The ribosomal silencing factor RsfS, a bacterial protein, poses a problem of mixed chemistry. Its binding site combines hydrophobic and aromatic side chains, spread over strands and helices, with loops rich in aspartate. A binder has to cover the greasy surface without leaving nearby charges stripped of water and partners. Nothing here is measured: every structure and binding outcome is a computed prediction.

Target: MATSKQLKGDNPETRLALISDCLDNEKADDISFYDLHDKSQLADYMVIATGRSTTHVKALAKKLVEKCKSKGIRDIKTEGDTHGDWVLVDVGDVIVHLFRDEVRRFYDMDKLWEECGMDNAPKSLESATAR

Starting design: MKKSEKVVKELKEVLEELFDYLEENIPDEEEREFLREIIRGLVNIYKDDEELLLSILEQLKKRFEKQ

Structure prediction before any mutation:
């Protein structure tokens, strides 16, 4: 029974931490997290991050998908990776937006989330209780 | 006359306005195709939360009506 039933089992915070770690390791800039828990049934978190070029944005998306798949996550949807100015990655419990910097500033998705009443989520690995 | 019917109607209207905007205001074909792909991608990902999708599309419209 313990063979290929590894495609779930984690919680949204573990998935967020996986995504956050991947983006940080791949040198994404300005990573922002938004908590959707009480605002939408679509996902638990949303992540916005910046790449330095279209090539970097595409690489971020590719690495993220690879990392998530290696942890047994299936049904990952990716949109917009043909240009790399804006890539959408749907990881189920977490939706990720990847932008080039000037594209991020133009659409200003951070402002949209504020207008929808969403608050910044605490970073994964918040260790306030350990202090 | 439910709120879900109103939101669906507003979504259709905003989508038509967005696609019309691209045709009328963005002469570069590559850029138009990219923006069509993004709009379609947003619909695919956010379709199960129609109010949030509407907010996203209204934001795009607002930014397209540029400075």
């Amino acid at each position: 029974m313990a063979t290929s039933k590894q495609l779930k089992g984690d919680n949204p915070e573990t998935r967020l931490a996986l995504i956050s770690d991947c983006l940080d390791n791949e040198k994404a800039d300005d990573i922002s997290f938004y908590d959707l828990h009480d605002k939408s049934q679509l996902a638990d978190y949303m992540v916005i991050a910046t790449g330095r070029s279209t090539t970097h944005v595409k690489a971020l998306a590719k690495k993220l998908v690879e990392k998530c798949k290696s942890k047994g996550i299936r049904d990952i949807k990716t949109e917009g990776d043909t240009h790399g100015d804006w890539v959408l990655v749907d990881v189920g419990d977490v939706i990720v937006h990847l932008f080039r910097d000037e594209v991020r500033r133009f659409y200003d998705m951070d402002k949209l989330w504020e207008e929808c009443g969403m608050d910044n989520a605490p970073k994964s690995l918040e260790s306030a209780t350990a202090r | 006359m439910k709120k879900s019917e109103k939101v669906v109607k507003e979504l259709k209207e905003v989508l038509e306005e967005l696609f019309d905007y691209l045709e009328e205001n963005i002469p570069d074909e590559e850029e138009r195709e990219f923006l069509r792909e993004i709009i379609r991608g947003l619909v695919n990902i956010y379709k199960d939360d129609e109010e949030l999708l509407l907010s996203i599309l209204e934001q795009l419209k607002k930014r397209f009506e540029k400075q």

The 67-residue minibinder meets the target mainly through its second and third helices. Mutations always refer to the binder.

## Mutant 1: positions 30, 34 and 52

With Glu30Arg, Phe34Met and Leu52Phe together, predicted binding holds steady. Arg30 gains a salt bridge to target Asp85, while Met34 trades the phenylalanine's contacts with target His83 and Trp86 for Asp81. Phe52 leaves target Trp113 for Leu36, Lys39 and Ser40. Gains and losses may cancel, and the starting design stays.

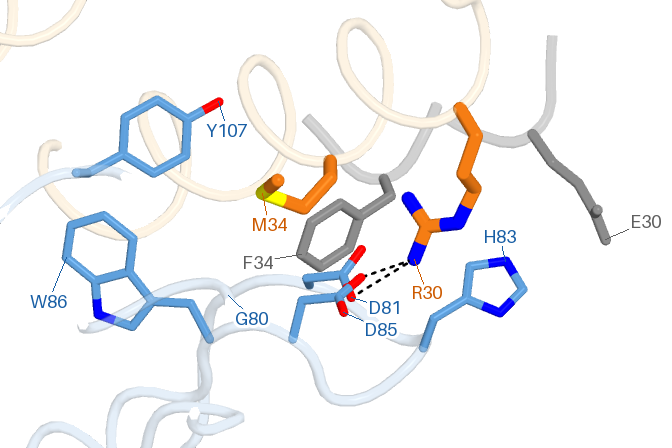
Phe34Met and Glu30Arg near target Asp81, His83, Asp85 and Trp86, with old side chains gray, new ones orange and target residues blue. Here and below, any dashes link polar atoms that lie close in one sampled model; some don't hold up in repeat predictions, and the text doesn't count them.

## Mutant 2: position 42

Leu42Tyr greatly hinders predicted binding. The leucine, in helix 2, rests against target Trp86 and Leu88, whereas the mutant cannot be placed reliably. A larger, more polar ring may fit this hydrophobic spot poorly.

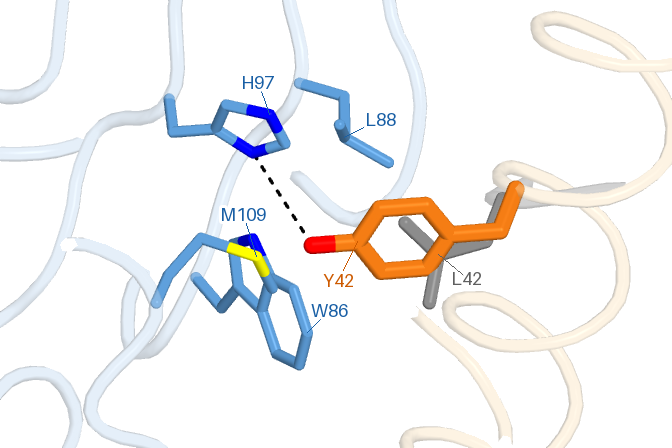
Leu42Tyr beside target Trp86, Leu88 and His97.

## Mutant 3: position 41

The Gly41Arg mutant is predicted to bind far more weakly than the best design so far. The glycine only grazes target Glu79 and Leu88, and the mutant has no dependable bound position. Despite the nearby acid, there may be too little room for arginine.

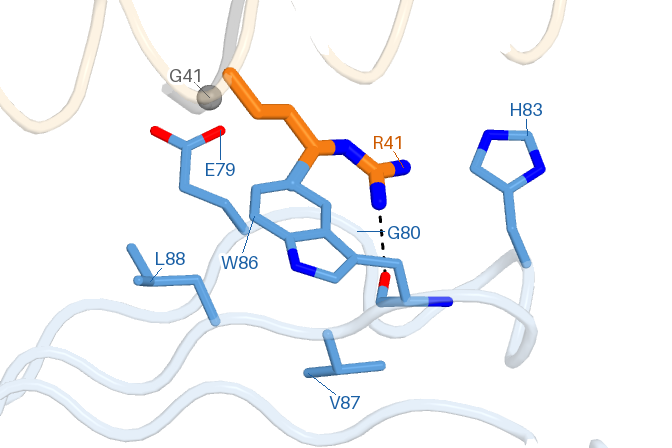
Gly41Arg near target Glu79, Gly80 and Leu88.

## Mutant 4: position 35

Leu35Phe makes the design a much poorer binder in the prediction. The ring presses on target Tyr107, which the leucine only brushes, while binder Phe64 loses target Phe106. These small shifts do not explain so large a drop.

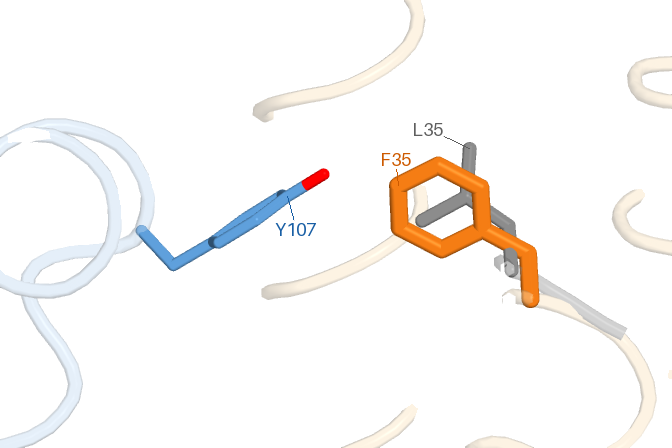
Leu35Phe beside target Tyr107.

## Mutant 5: position 34

When Phe34Arg is modeled, the complex is stabilized. The arginine keeps the contact with target His83 but gives up Asp85 and Trp86. Nearby, binder Glu37 and Ile38 reach target Asp81, and Glu37 hydrogen-bonds to the backbone of target Thr82. A positive side chain plausibly suits this acidic loop, although no salt bridge appears in this model. This becomes the best design so far.

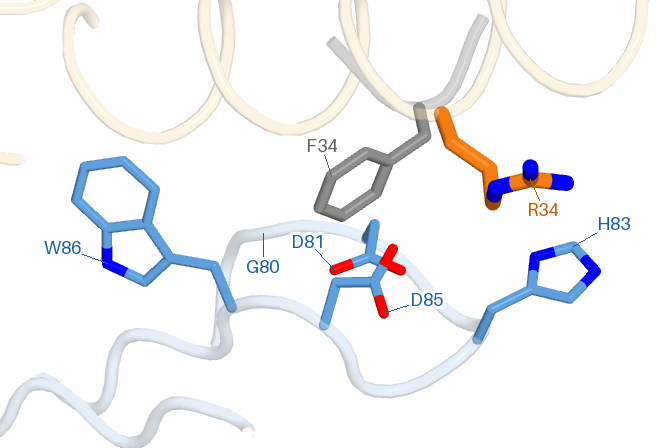
Phe34Arg among target Asp81, His83, Asp85 and Trp86.

## Mutant 6: position 42

For Leu42Tyr, now alongside Arg34, predicted binding is lower. Where leucine touches target Trp86, tyrosine hydrogen-bonds to Trp86 and His97 and also reaches Leu88 and Trp113. However, binder Glu37 loses its hold on the acidic loop, and binder Tyr46 loses target Met46. The ring seems to make its contacts at its neighbors' expense.

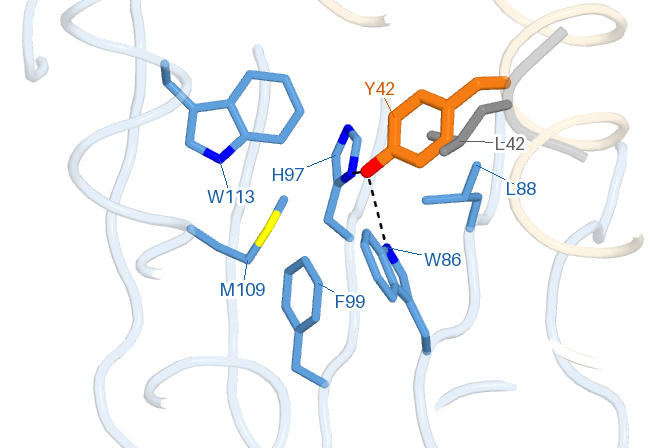
Leu42Tyr among target Trp86, Leu88, His97 and Trp113.

## Mutant 7: positions 38, 42 and 63

Together, Ile38Val, Leu42Ala and Arg63Val severely hinder modeled binding. Val38 keeps the isoleucine's partners, but Ala42 no longer reaches target Trp86. Val63 still lies against target Phe106 and Tyr107, without arginine's hydrogen bond to the Phe106 backbone. All three side chains shrink, and this mutant alone cannot apportion the blame.

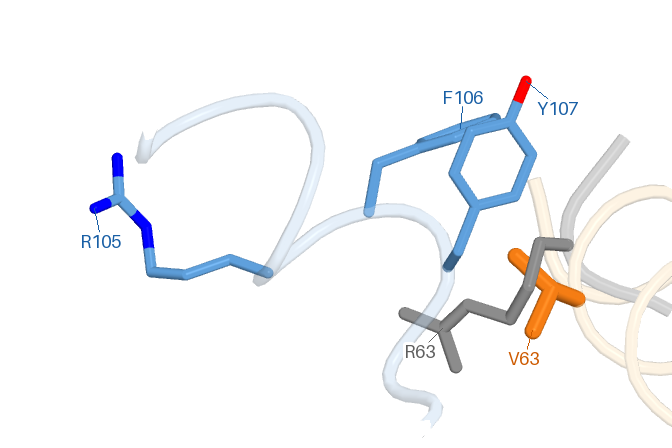
Arg63Val beside target Phe106 and Tyr107.

## Mutant 8: positions 38, 41 and 49

The mutant carrying Ile38Lys, Gly41Asn and Asp49Trp is expected to bind far more weakly than the best design so far. No trustworthy complex emerges. The mutations put a charge where Ile38 meets target Trp86, add bulk at the glycine, and replace the loop aspartate that hydrogen-bonds to target Ser40. Any of these could be responsible.

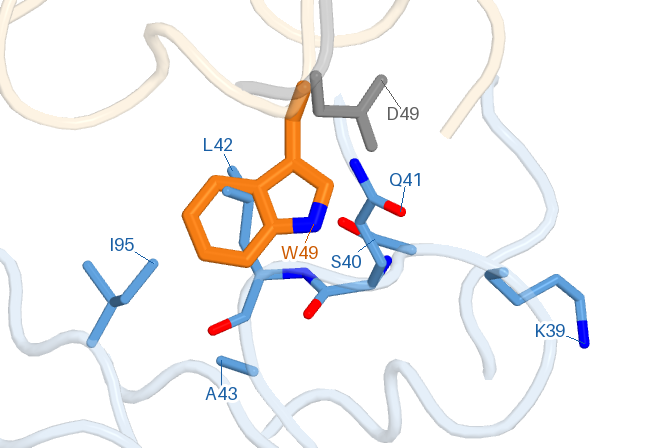
Asp49Trp, laid onto the earlier design's pose, near target Ser40 and Leu42.

## Mutant 9: positions 46, 52 and 59

Tyr46Phe, Leu52Lys and Gln59Asn make a much poorer predicted binder, whose placement is uncertain. Phe46 lacks the hydroxyl that bonds to target His97, and Lys52 brings charge to where leucine meets target Trp113 and Met118. Asn59 may be too short to reach the backbone of target Tyr107 and Asp108. Their separate costs are unknown.

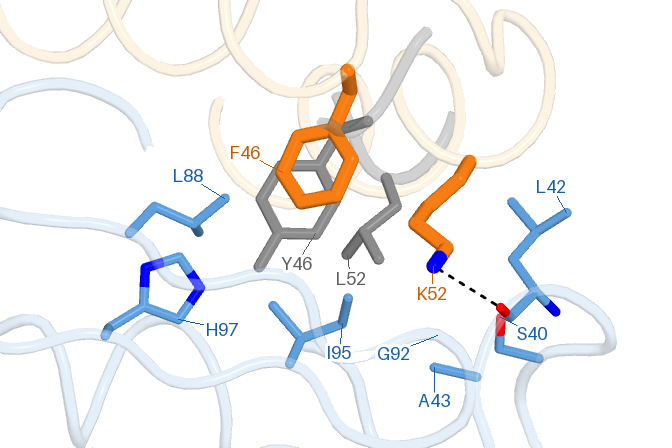
Tyr46Phe and Leu52Lys, with target Ser40, Leu42, Ile95 and His97.

## Mutant 10: position 42

Modeling Leu42Ala alone strongly destabilizes the complex. Alanine loses target Trp86 and only skims Leu88, and binder Leu52 slips off target Met118. This mutation could by itself account for mutant 7. With tyrosine also faring worse, the position appears to need a medium-sized hydrophobic side chain.

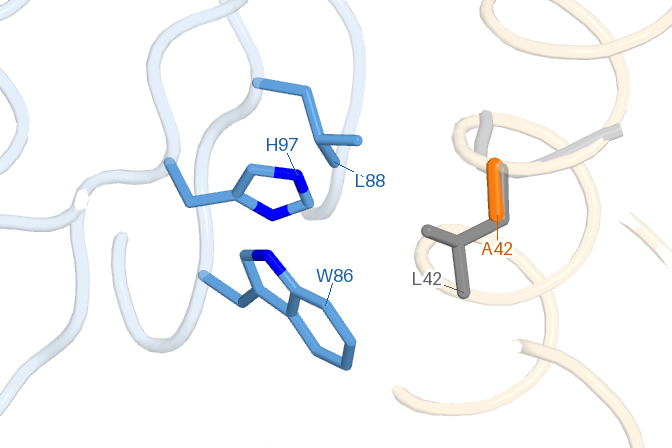
Leu42Ala beside target Trp86, Leu88 and His97.

## Mutant 11: positions 41, 45 and 60

With Gly41Arg, Ile45Lys and Leu60Ile, predicted binding is far lower, and the binding geometry is unresolved. Lys45 replaces an isoleucine lying across target Glu79, Leu88, Asp90 and Ile95, while Ile60 reshapes a side chain that meets target Trp86 and Tyr107. Since Gly41Arg is already very costly in the starting design, we learn little about the other two.

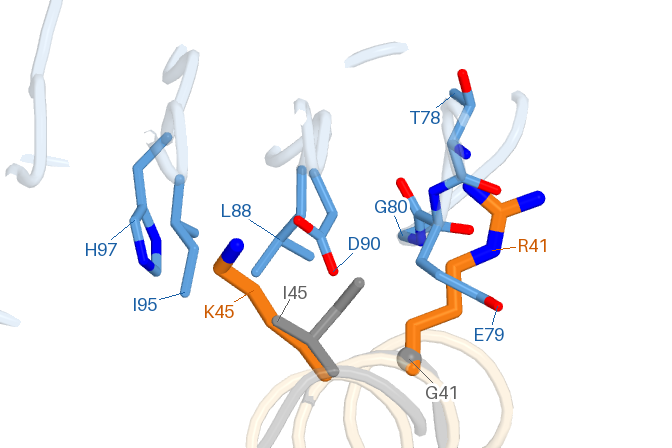
Ile45Lys and Gly41Arg, laid onto the earlier design's pose, near target Glu79, Leu88, Asp90 and Ile95.

## Mutant 12: position 46

Tyr46Trp sharply hinders computed binding. Tryptophan keeps target Leu42, Met46 and Ile95 and adds Leu36, but loses His97 and the hydrogen bond to it. Elsewhere, binder Glu37 and Ile38 leave target Asp81, and binder Arg34 comes close to the like charge of target Arg100. The bigger ring probably shifts the whole helix.

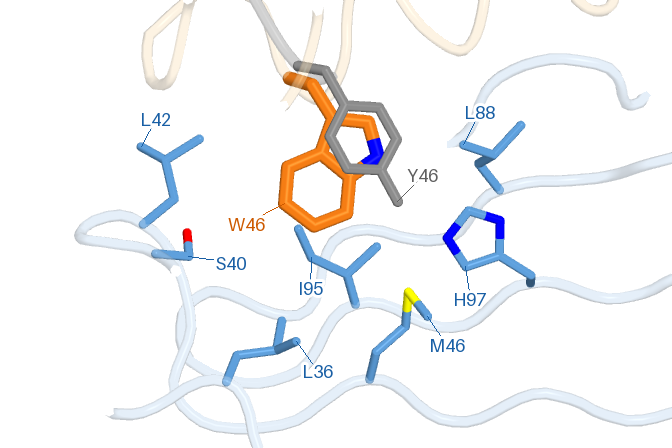
Tyr46Trp among target Leu36, Leu42, Met46, Ile95 and His97.

## Mutant 13: positions 37, 38 and 46

Predicted binding of the Glu37Arg, Ile38Val and Tyr46Phe mutant is far weaker than that of the best design so far. Its position on the target is unreliable. Arg37 reverses the charge of a residue bonded to target Thr82, Val38 offers less surface to target Trp86, and Phe46 cannot hydrogen-bond to target His97. Every replacement of Tyr46 gives up that bond, which is suggestive, but phenylalanine is never tested alone.

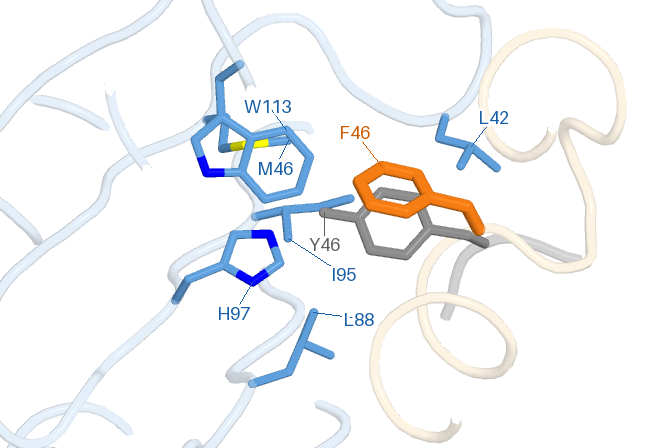
Tyr46Phe among target Leu42, Met46, Ile95 and His97.

## Mutant 14: position 59

Gln59His yields an equivalent binder in the prediction. Like glutamine, this helix 3 histidine hydrogen-bonds to the backbone of target Tyr107 and Asp108 and leans on Leu112. It apparently does the same job, and the mutation is not kept.

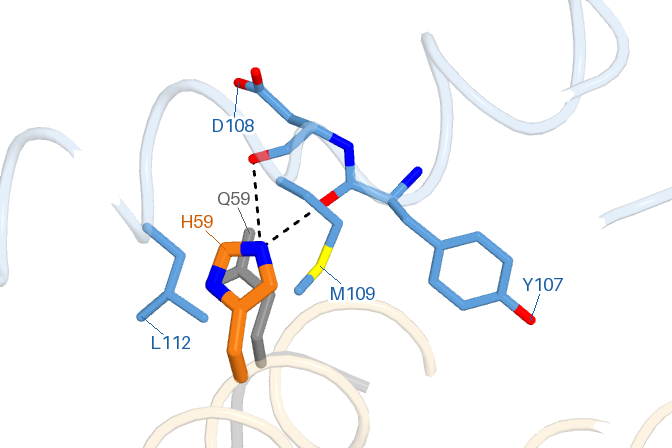
Gln59His beside target Tyr107, Asp108 and Leu112.

## Mutant 15: positions 59, 63 and 64

When Gln59His, Arg63Lys and Phe64Ile are modeled together, the complex is stabilized. His59 keeps the backbone bonds and adds target Met109. Lys63 stays against target Phe106 and Tyr107 but loses arginine's hydrogen bond, and Ile64 largely withdraws from those rings. Farther away, binder Arg34 gains target Asp81.

Because Gln59His alone is neutral, the gain presumably involves one or both of the other mutations, perhaps by letting helix 3 settle differently. All three carry forward into the new best design so far.

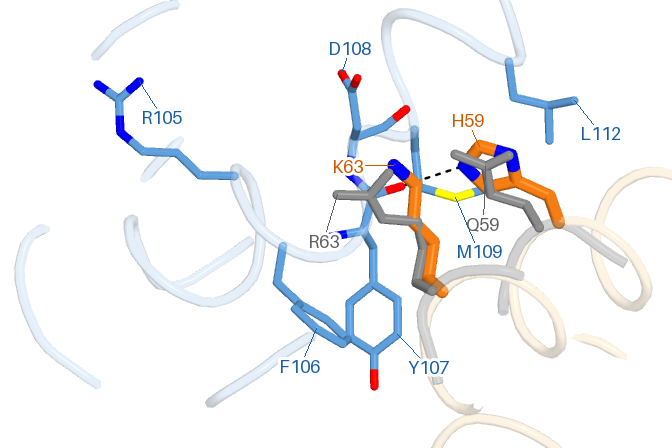
Gln59His and Arg63Lys, with target Phe106, Tyr107, Asp108 and Met109.

## Mutant 16: position 35

For Leu35His, predicted binding is lower. Histidine forms a hydrogen bond to target Tyr107, which leucine hardly reaches, while binder Arg34 loses target Asp81. Both rings tried here engage Tyr107 and both fare worse, so leucine may matter more for the binder's own packing.

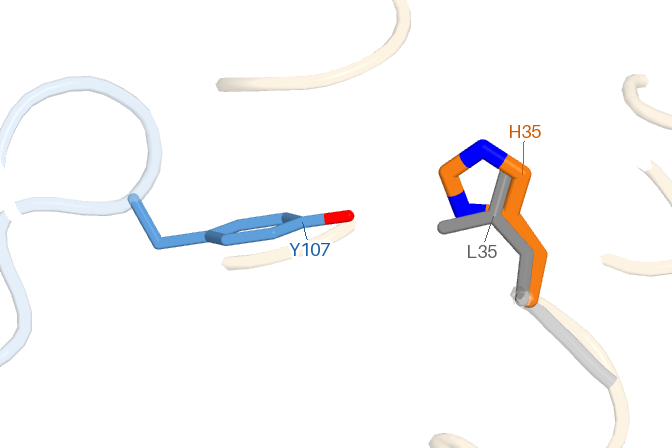
Leu35His beside target Tyr107.

## Mutant 17: position 44

Asn44Lys is neutral for predicted binding. A salt bridge to target Glu79 replaces the asparagine's hydrogen bond, and binder Ile45 loses target Leu88. One polar link seems about as useful as the other, and Asn44 stays.

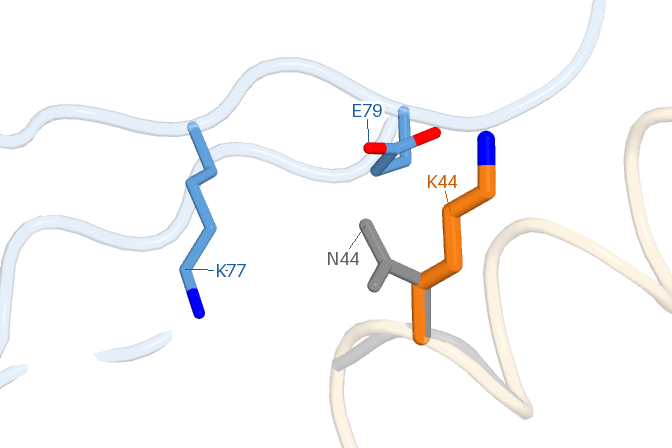
Asn44Lys near target Lys77 and Glu79.

## What this target wants

The best design overall is mutant 15, carrying Phe34Arg, Gln59His, Arg63Lys and Phe64Ile. It is predicted to bind far better than the start, with a confidently modeled interface in which binder Arg34 forms a salt bridge to target Asp85.

Final design: MKKSEKVVKELKEVLEELFDYLEENIPDEEERERLREIIRGLVNIYKDDEELLLSILEHLKKKIEKQ

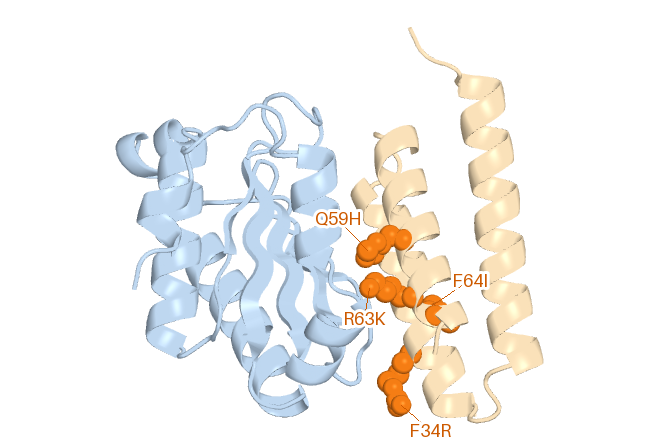
The whole final complex, with the target pale blue, the binder pale orange and side chains that differ from the start as orange spheres.

The predictions favor a closely fitted hydrophobic center. Binder Ile38, Leu42 and Leu60 cover target Trp86, Ile45 covers target Leu88 and Ile95, and Ile56 meets target Met109, Leu112 and Trp113. Single mutations argue most directly for leucine at binder position 42 and for tyrosine at 46, where it hydrogen-bonds to target His97.

Around that center, they favor polar side chains on the binder: arginine at 34 by the acidic loop, asparagine or lysine at 44 facing target Glu79, and glutamine or histidine at 59 to reach the target backbone. Lys63 and Ile64 are supported only as a set with His59.

The changes to avoid, by these predictions, are added bulk at Gly41, rings at 35, shrinking or enlarging Leu42, and tryptophan at 46. Extra contacts at one residue appear to be of little use when they unsettle the rest of the interface.